Scientist: This site on a bacterial YdhG-like domain-containing protein mixes aromatic rings and a methionine with charged side chains. How does an antibody Fv cover the greasy parts while giving the polar groups partners?

The target is: MHSKPKTVDDYISNFEPEVQTKLKAIREIVLEEAPKASECISYEMPTYKLRGNLVHFGAFKKHIGLYPTPGGISEFAQELAMYTGAKGSVQFPLDEDLPLDLIRRIVRFRVAQANDDTGG

The starting Fv is: VH: QVQLQESGPGLVKPSQTLSLTCSFSGFSITDELYGSGWIRQPSGKGLEWLAHISGYGNPYYNPSLKSRLTISKDTSKNQVSLKITSVTAADTAVYFCARIKIPTRSFDSWGQGTLVTVSS VL: DIQMTQSTSSLSASVGDRVTITCRASQSIGDDLNWYQQKPGKAVKLLIYWILVLQSGVPSRFSGSGSGTDYTLTISSLQQEDFATYFCQQGEDEPITFGQGTKLEIK

Computed backbone of the complex, before any changes:
């Protein structure tokens, strides 16, 4: 059971090295694509805001969860069809490589929506 | 579909401990994407969040009541329980269990509520 | 603590009316604002999350708007089943808090 982390660094440090590598890869993508987004912990999860909620991500027992909001899921529905997911979330199995190019495209799309001020 | 059912004593005498249980069906309380908790409503009044327990098992309490509250889960029975010690007439209310969804922190499923009356 | 204020405790309206319910936060909560409907004897129902996203199964006559500290729930054409009490709720910080409710009554 993890104590409540205060920063994304604290959050990541609680995991095994292989999981840390995956979390750092997603964090790097978010920071590169959204350099003006704020980074914090909300509800025990790395959280990024740009005018509103941009994306959240975290590690769970068997997967990495990405939460790019419903717009980010629906825009990439075809490419996300092979993954377990919900209206606003997708799960990437820990025993598989992360689809880093897809994750980058999803984050880039969300940044474009946030900058448009009409996106959700 | 997800169903939540509260179970409680109906009537409790002042100074006693109020114990409530919420049984979930169609949803596992071990799902890390959700938390489970309790909200109450005194007659003719608004909704007051009491406590919830996260997918990681971390408890969260309303600080105005924290010294009297204990939330716990029983994964084998798929149940979440709340205890409130040293009850008074001010604790008379309808008690709802609810599921909280991350990252929105919205209560997306509620029980029908159970009335608890504290009377001498 | 973040206080949520619904300045109107009761509204009277007729079927077909456009109804607006307001909610104000004591400090900025961004887009972490949710709306609920409560009818007597029934489970509370989530209507809208993150200001404007309709929960599955909620009719399109419901909509939400707002930013910062000021938020609204709009029912574009009131139906008989919409007479209920409506609560806003912030999800930005603990403790999680609700507005005191706005009761929508038949005129």

Colleague: Both the complexes and the binding outcomes are computed, so everything here is prediction rather than measurement. HC and LC mark the binder's heavy and light chains, and numbering runs sequentially along each chain. At the start, HC loops lie against target Tyr43, Met45 and Phe60, while acidic LC residues pair with target Lys49.

Scientist: Might replacing HC arginine 105 with isoleucine, in CDR-H3, be expected to weaken binding?

Colleague: No, this mutant should bind far better, and it becomes the baseline for comparison. Both side chains rest against target Tyr43. Isoleucine plausibly covers the ring without bringing a flexible, charged group into the interface.

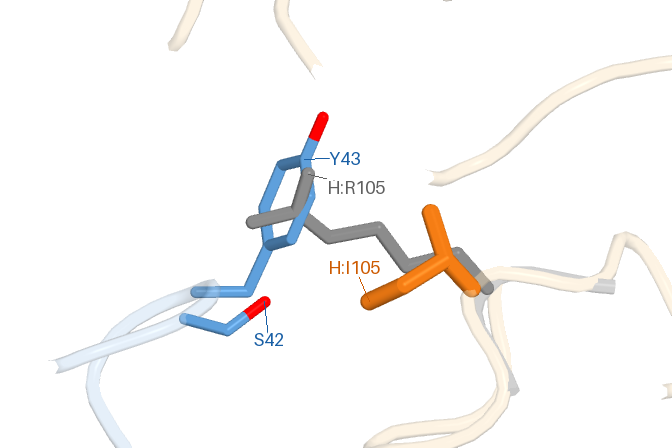
HC arginine 105 to isoleucine beside target Ser42 and Tyr43, with the old side chain gray, the new one orange and target residues blue. These views use one predicted model apiece and draw its polar contacts as dashes; the text goes by what most predictions agree on, which may be fewer bonds.

Scientist: Does HC isoleucine 105 to leucine make a better or a worse binder?

Colleague: A worse one, by prediction, so isoleucine stays. Leucine still meets target Tyr43, but the backbone hydrogen bond from LC Leu54 to target Lys87 disappears. Since the two side chains are isomers, shape seems to matter beyond greasiness.

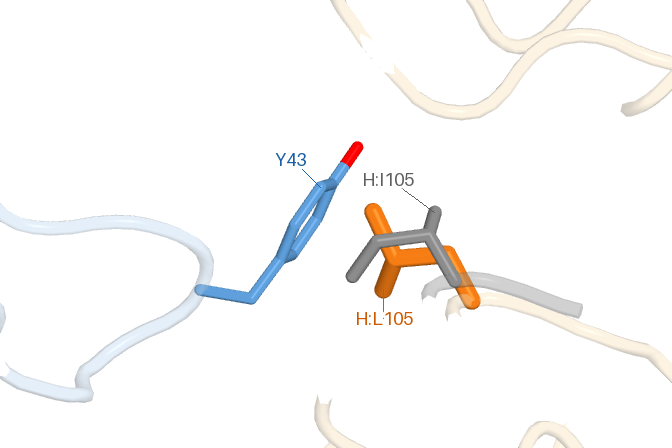
HC isoleucine 105 to leucine beside target Tyr43.

Scientist: Would HC proline 103 to serine, also in CDR-H3, disrupt binding?

Colleague: Yes, predicted binding is severely disrupted, and proline stays. Its ring nestles against target Met45, His56 and Tyr67. The mutant cannot be placed reliably, so its contacts are unknown; serine may sacrifice both nonpolar surface and loop rigidity.

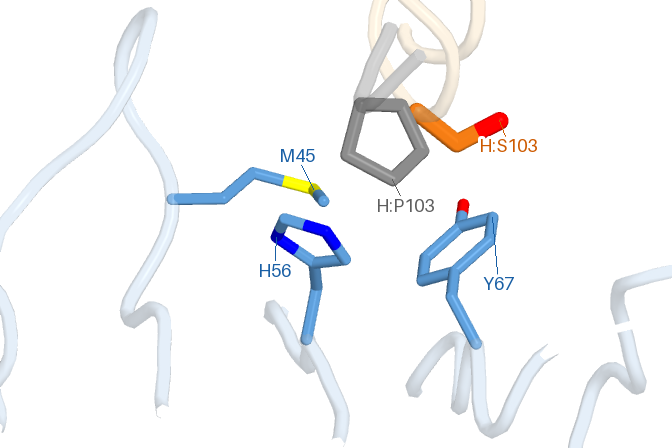
HC proline 103 to serine with target Met45, His56 and Tyr67.

Scientist: Does the LC aspartate 93 to methionine mutant bind more tightly than the baseline?

Colleague: No, it should bind about as tightly, and it is not kept. This CDR-L3 aspartate only grazes target Tyr43, and methionine finds no lasting partner. Packing shifts elsewhere, with no evident net benefit.

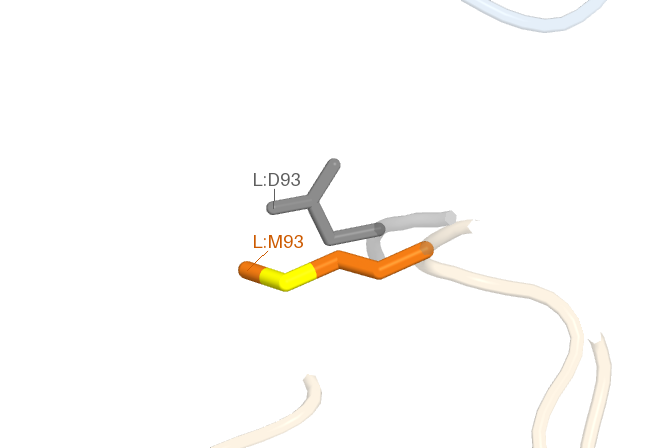
LC aspartate 93 to methionine, with no target residue close enough to draw.

Scientist: What would you expect from HC tyrosine 60 to asparagine, in CDR-H2?

Colleague: Expect roughly unchanged binding, so the baseline stands. Tyrosine lies against target Lys4, Tyr43 and Glu44 and hydrogen-bonds to that glutamate. Asparagine instead hydrogen-bonds to Lys4, and some packing elsewhere goes. The new bond may compensate, though the contacts do not fully explain the tolerance.

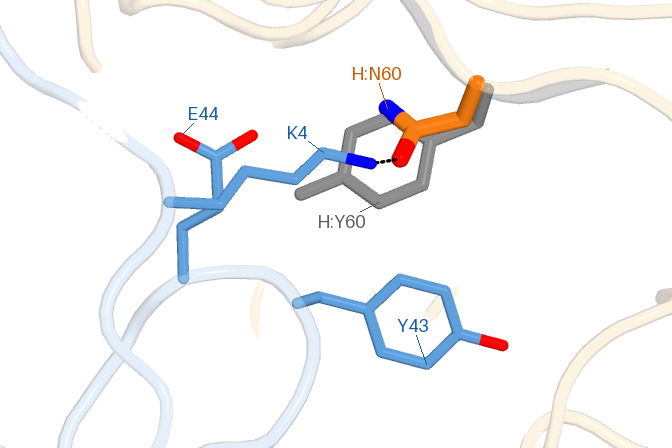
HC tyrosine 60 to asparagine with target Lys4, Tyr43 and Glu44.

Scientist: Against this target, does HC isoleucine 105 to glutamine give tighter binding than the baseline?

Colleague: No, modelled binding is weaker, and isoleucine remains. Glutamine still touches target Tyr43, and the LC Gly91 backbone gains a hydrogen bond to that tyrosine, but LC Trp50 leaves target Asn53 and Thr69. A polar amide probably makes a poorer cover for the ring.

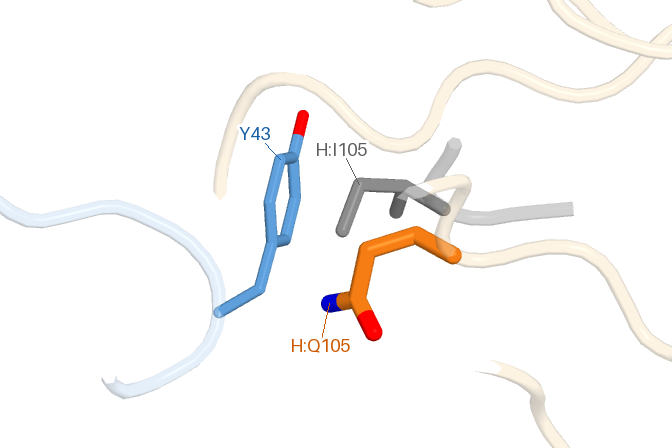
HC isoleucine 105 to glutamine beside target Tyr43.

Scientist: Might the LC aspartate 32 to tryptophan mutant bind more poorly?

Colleague: Yes, poorer binding is expected, so aspartate stays. From CDR-L1, it forms a salt bridge with target Lys49 and a hydrogen bond with target Asn53. Tryptophan trades these for packing against target Asn53 and His56, while neighbouring LC Asp31 loses its bond to the Asn53 backbone. Bulk apparently cannot repay the lost polar pairing.

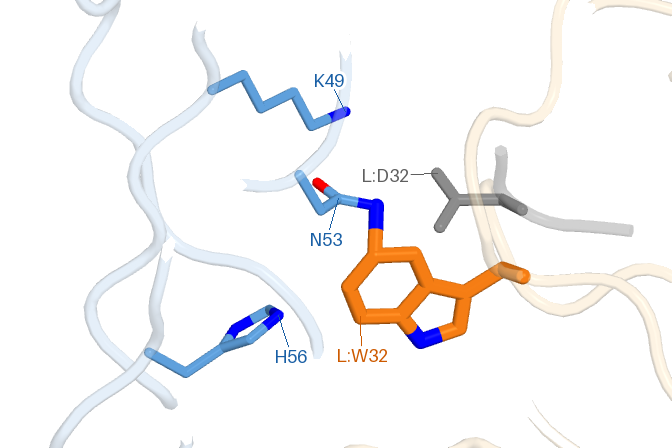
LC aspartate 32 to tryptophan with target Lys49, Asn53 and His56.

Scientist: Is the binder better or worse with LC aspartate 93 to asparagine?

Colleague: Neither; it is predicted to stay comparable, and the baseline holds. The glancing touch on target Tyr43 fades, and asparagine, like methionine, makes no stable contact. The charge here seems to contribute little.

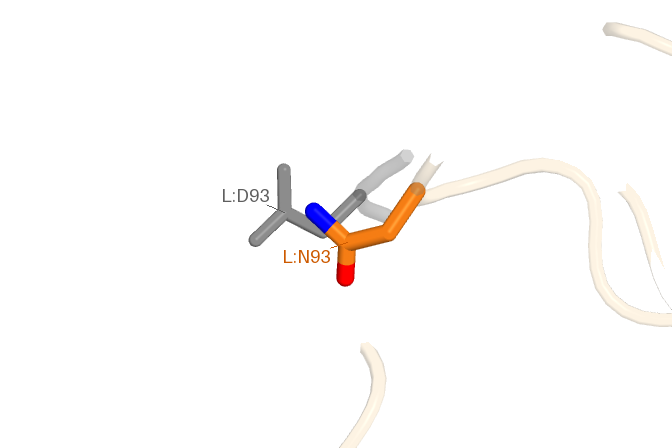
LC aspartate 93 to asparagine, with no target residue near enough to show.

Scientist: Would HC proline 103 to asparagine disrupt binding?

Colleague: Yes, the computed loss is large, and proline is retained. Its fit against target Met45, His56 and Tyr67 gives way to a complex too uncertain to interpret. As with serine, a polar residue with a freer backbone seems ill suited here.

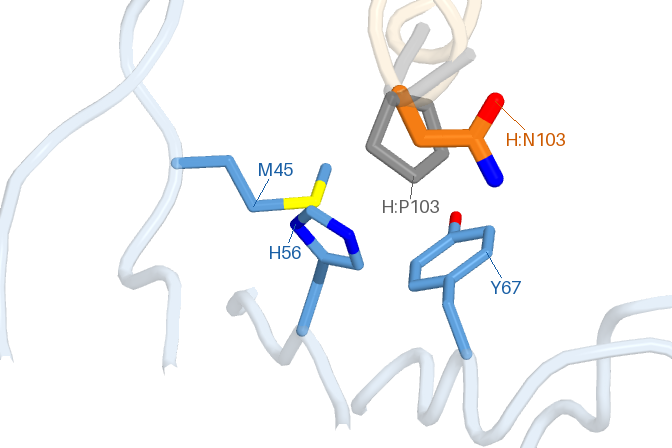
HC proline 103 to asparagine, laid onto the earlier design's pose, with target Met45, His56 and Tyr67.

Scientist: Does the HC histidine 52 to isoleucine mutant bind more tightly than the baseline?

Colleague: Yes, more tightly by prediction, and it becomes the baseline, keeping HC Ile105. Either residue at this CDR-H2 position presses against target Tyr43, so a wholly nonpolar side chain may suit the ring better. HC Tyr56 also gains a hydrogen bond to target Tyr11, which could contribute.

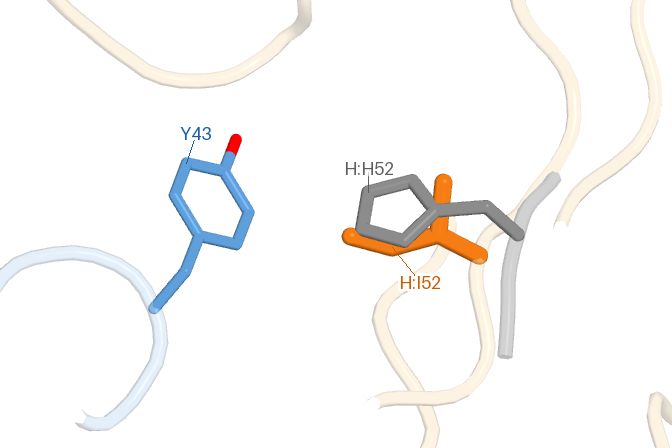
HC histidine 52 to isoleucine beside target Tyr43.

Scientist: What would you expect from HC threonine 30 to glutamine, in CDR-H1?

Colleague: Expect much the same binding; the replacement is not carried forward. Neither side chain engages the target consistently. The bond between HC Tyr56 and target Tyr11 disappears, suggesting that it matters little.

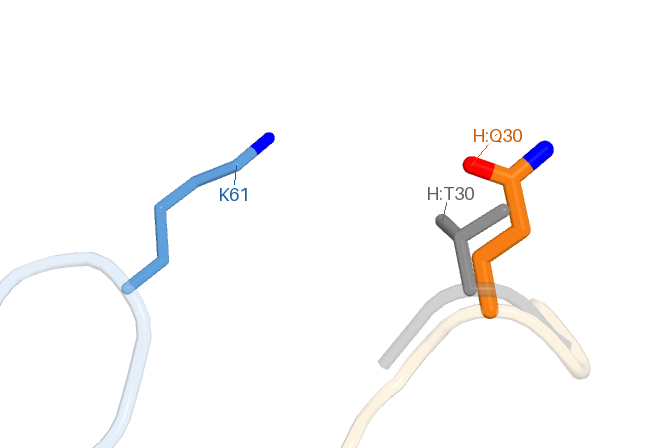
HC threonine 30 to glutamine with target Lys61.

Scientist: Against this target, does HC tyrosine 56 to glutamine, in CDR-H2, tighten binding relative to the baseline?

Colleague: Yes, modelled binding is tighter, and glutamine joins both isoleucines in the baseline. Tyrosine leans on target His2 and Glu44 and hydrogen-bonds to target Tyr11 and the Ala59 backbone. Glutamine merely brushes target Glu44 and Phe60. The contacts do not explain the gain; perhaps the ring carries a cost in crowding or in stripping water from polar groups.

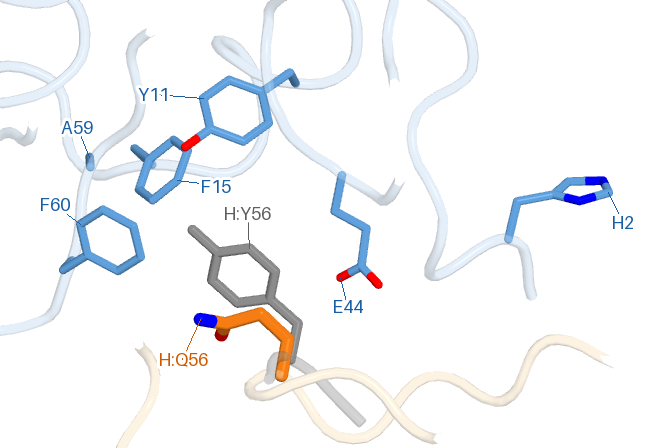
HC tyrosine 56 to glutamine with target His2, Tyr11, Glu44, Ala59 and Phe60.

Scientist: Might HC asparagine 58 to tryptophan, in the same loop, give poorer binding?

Colleague: Yes, far poorer binding is expected, and asparagine stays. It sits against target Lys4 and Glu44, hydrogen-bonding to the latter. Tryptophan also reaches target His2 and Ser3 but forfeits that bond. HC Ile52 comes off target Tyr43, and the HC Pro59 backbone loses its bond to target Lys4, so the bulky ring may be displacing the loop.

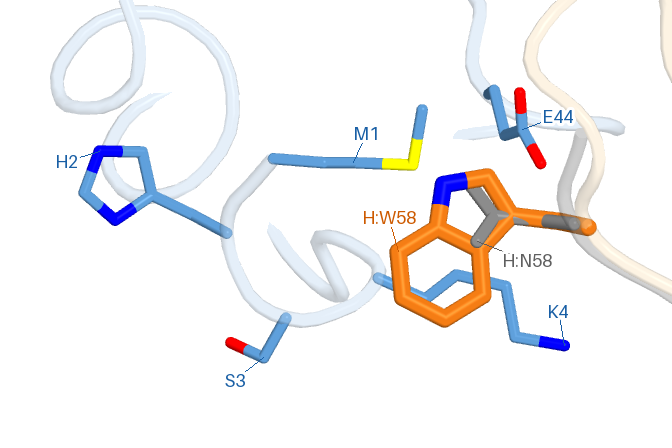
HC asparagine 58 to tryptophan with target His2, Ser3, Lys4 and Glu44.

Scientist: On the current baseline, does HC isoleucine 105 to glutamine make a better or a worse binder?

Colleague: A much worse one, by prediction, so isoleucine is kept. Glutamine preserves contact with target Tyr43 and adds a hydrogen bond to target Ser42. Other contacts appear elsewhere, while HC Glu32 loses its hold on target Lys61. The additions apparently cannot replace isoleucine's nonpolar fit.

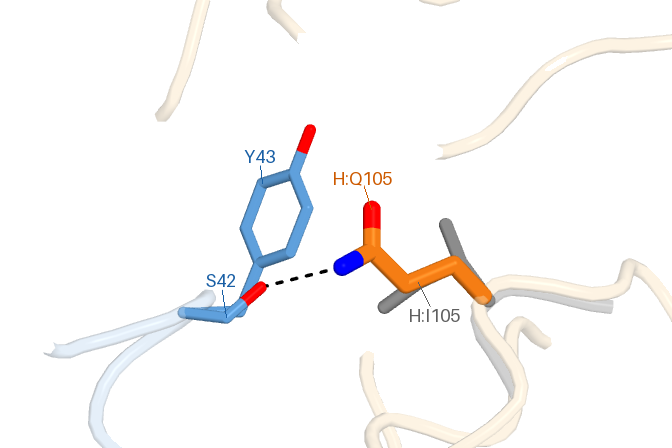
HC isoleucine 105 to glutamine with target Ser42 and Tyr43.

Scientist: Would HC proline 103 to asparagine disrupt binding on this baseline?

Colleague: Yes, predicted binding again falls steeply, and proline stays. It still lies against target Met45, His56 and Tyr67, whereas the mutant has no trustworthy placement. The CDR-H2 replacements do not seem to relieve the need for its ring.

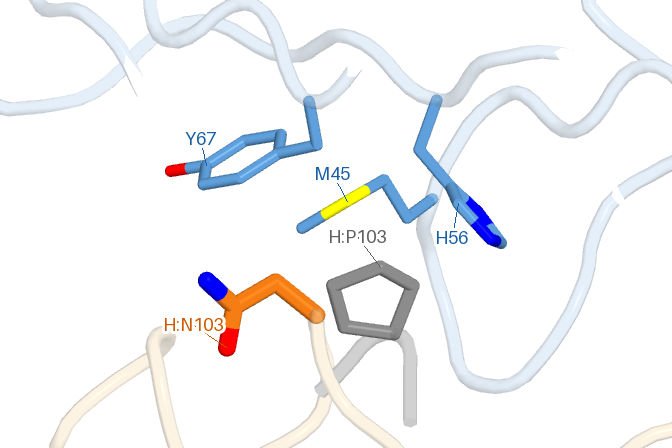
HC proline 103 to asparagine with target Met45, His56 and Tyr67.

Scientist: Which design comes out best overall?

Colleague: The one combining HC arginine 105 to isoleucine, histidine 52 to isoleucine and tyrosine 56 to glutamine. It is predicted to bind far better than the start, with a confidently modelled interface.

Its sequence is: VH: QVQLQESGPGLVKPSQTLSLTCSFSGFSITDELYGSGWIRQPSGKGLEWLAIISGQGNPYYNPSLKSRLTISKDTSKNQVSLKITSVTAADTAVYFCARIKIPTISFDSWGQGTLVTVSS VL: DIQMTQSTSSLSASVGDRVTITCRASQSIGDDLNWYQQKPGKAVKLLIYWILVLQSGVPSRFSGSGSGTDYTLTISSLQQEDFATYFCQQGEDEPITFGQGTKLEIK

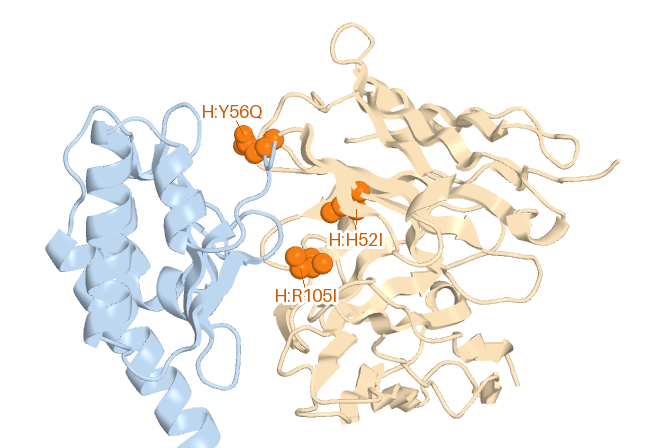
The whole final complex, with the target pale blue, the binder pale orange and side chains that differ from the start as orange spheres.

Scientist: What does this target want from a binder?

Colleague: The predictions favor nonpolar cover for target Tyr43 from isoleucines at HC 52 and 105, and proline at HC 103 against target Met45, His56 and Tyr67. Around that core they favor small polar partners: HC Asn58 for target Glu44, and LC Asp32 for target Lys49 and Asn53. Glutamine is preferred over tyrosine at HC 56, while HC 30, HC 60 and LC 93 tolerate the replacements tried.

They argue against leucine, glutamine or arginine at HC 105, serine or asparagine at HC 103, and tryptophan at HC 58 or LC 32, where new packing comes at the price of specific polar bonds.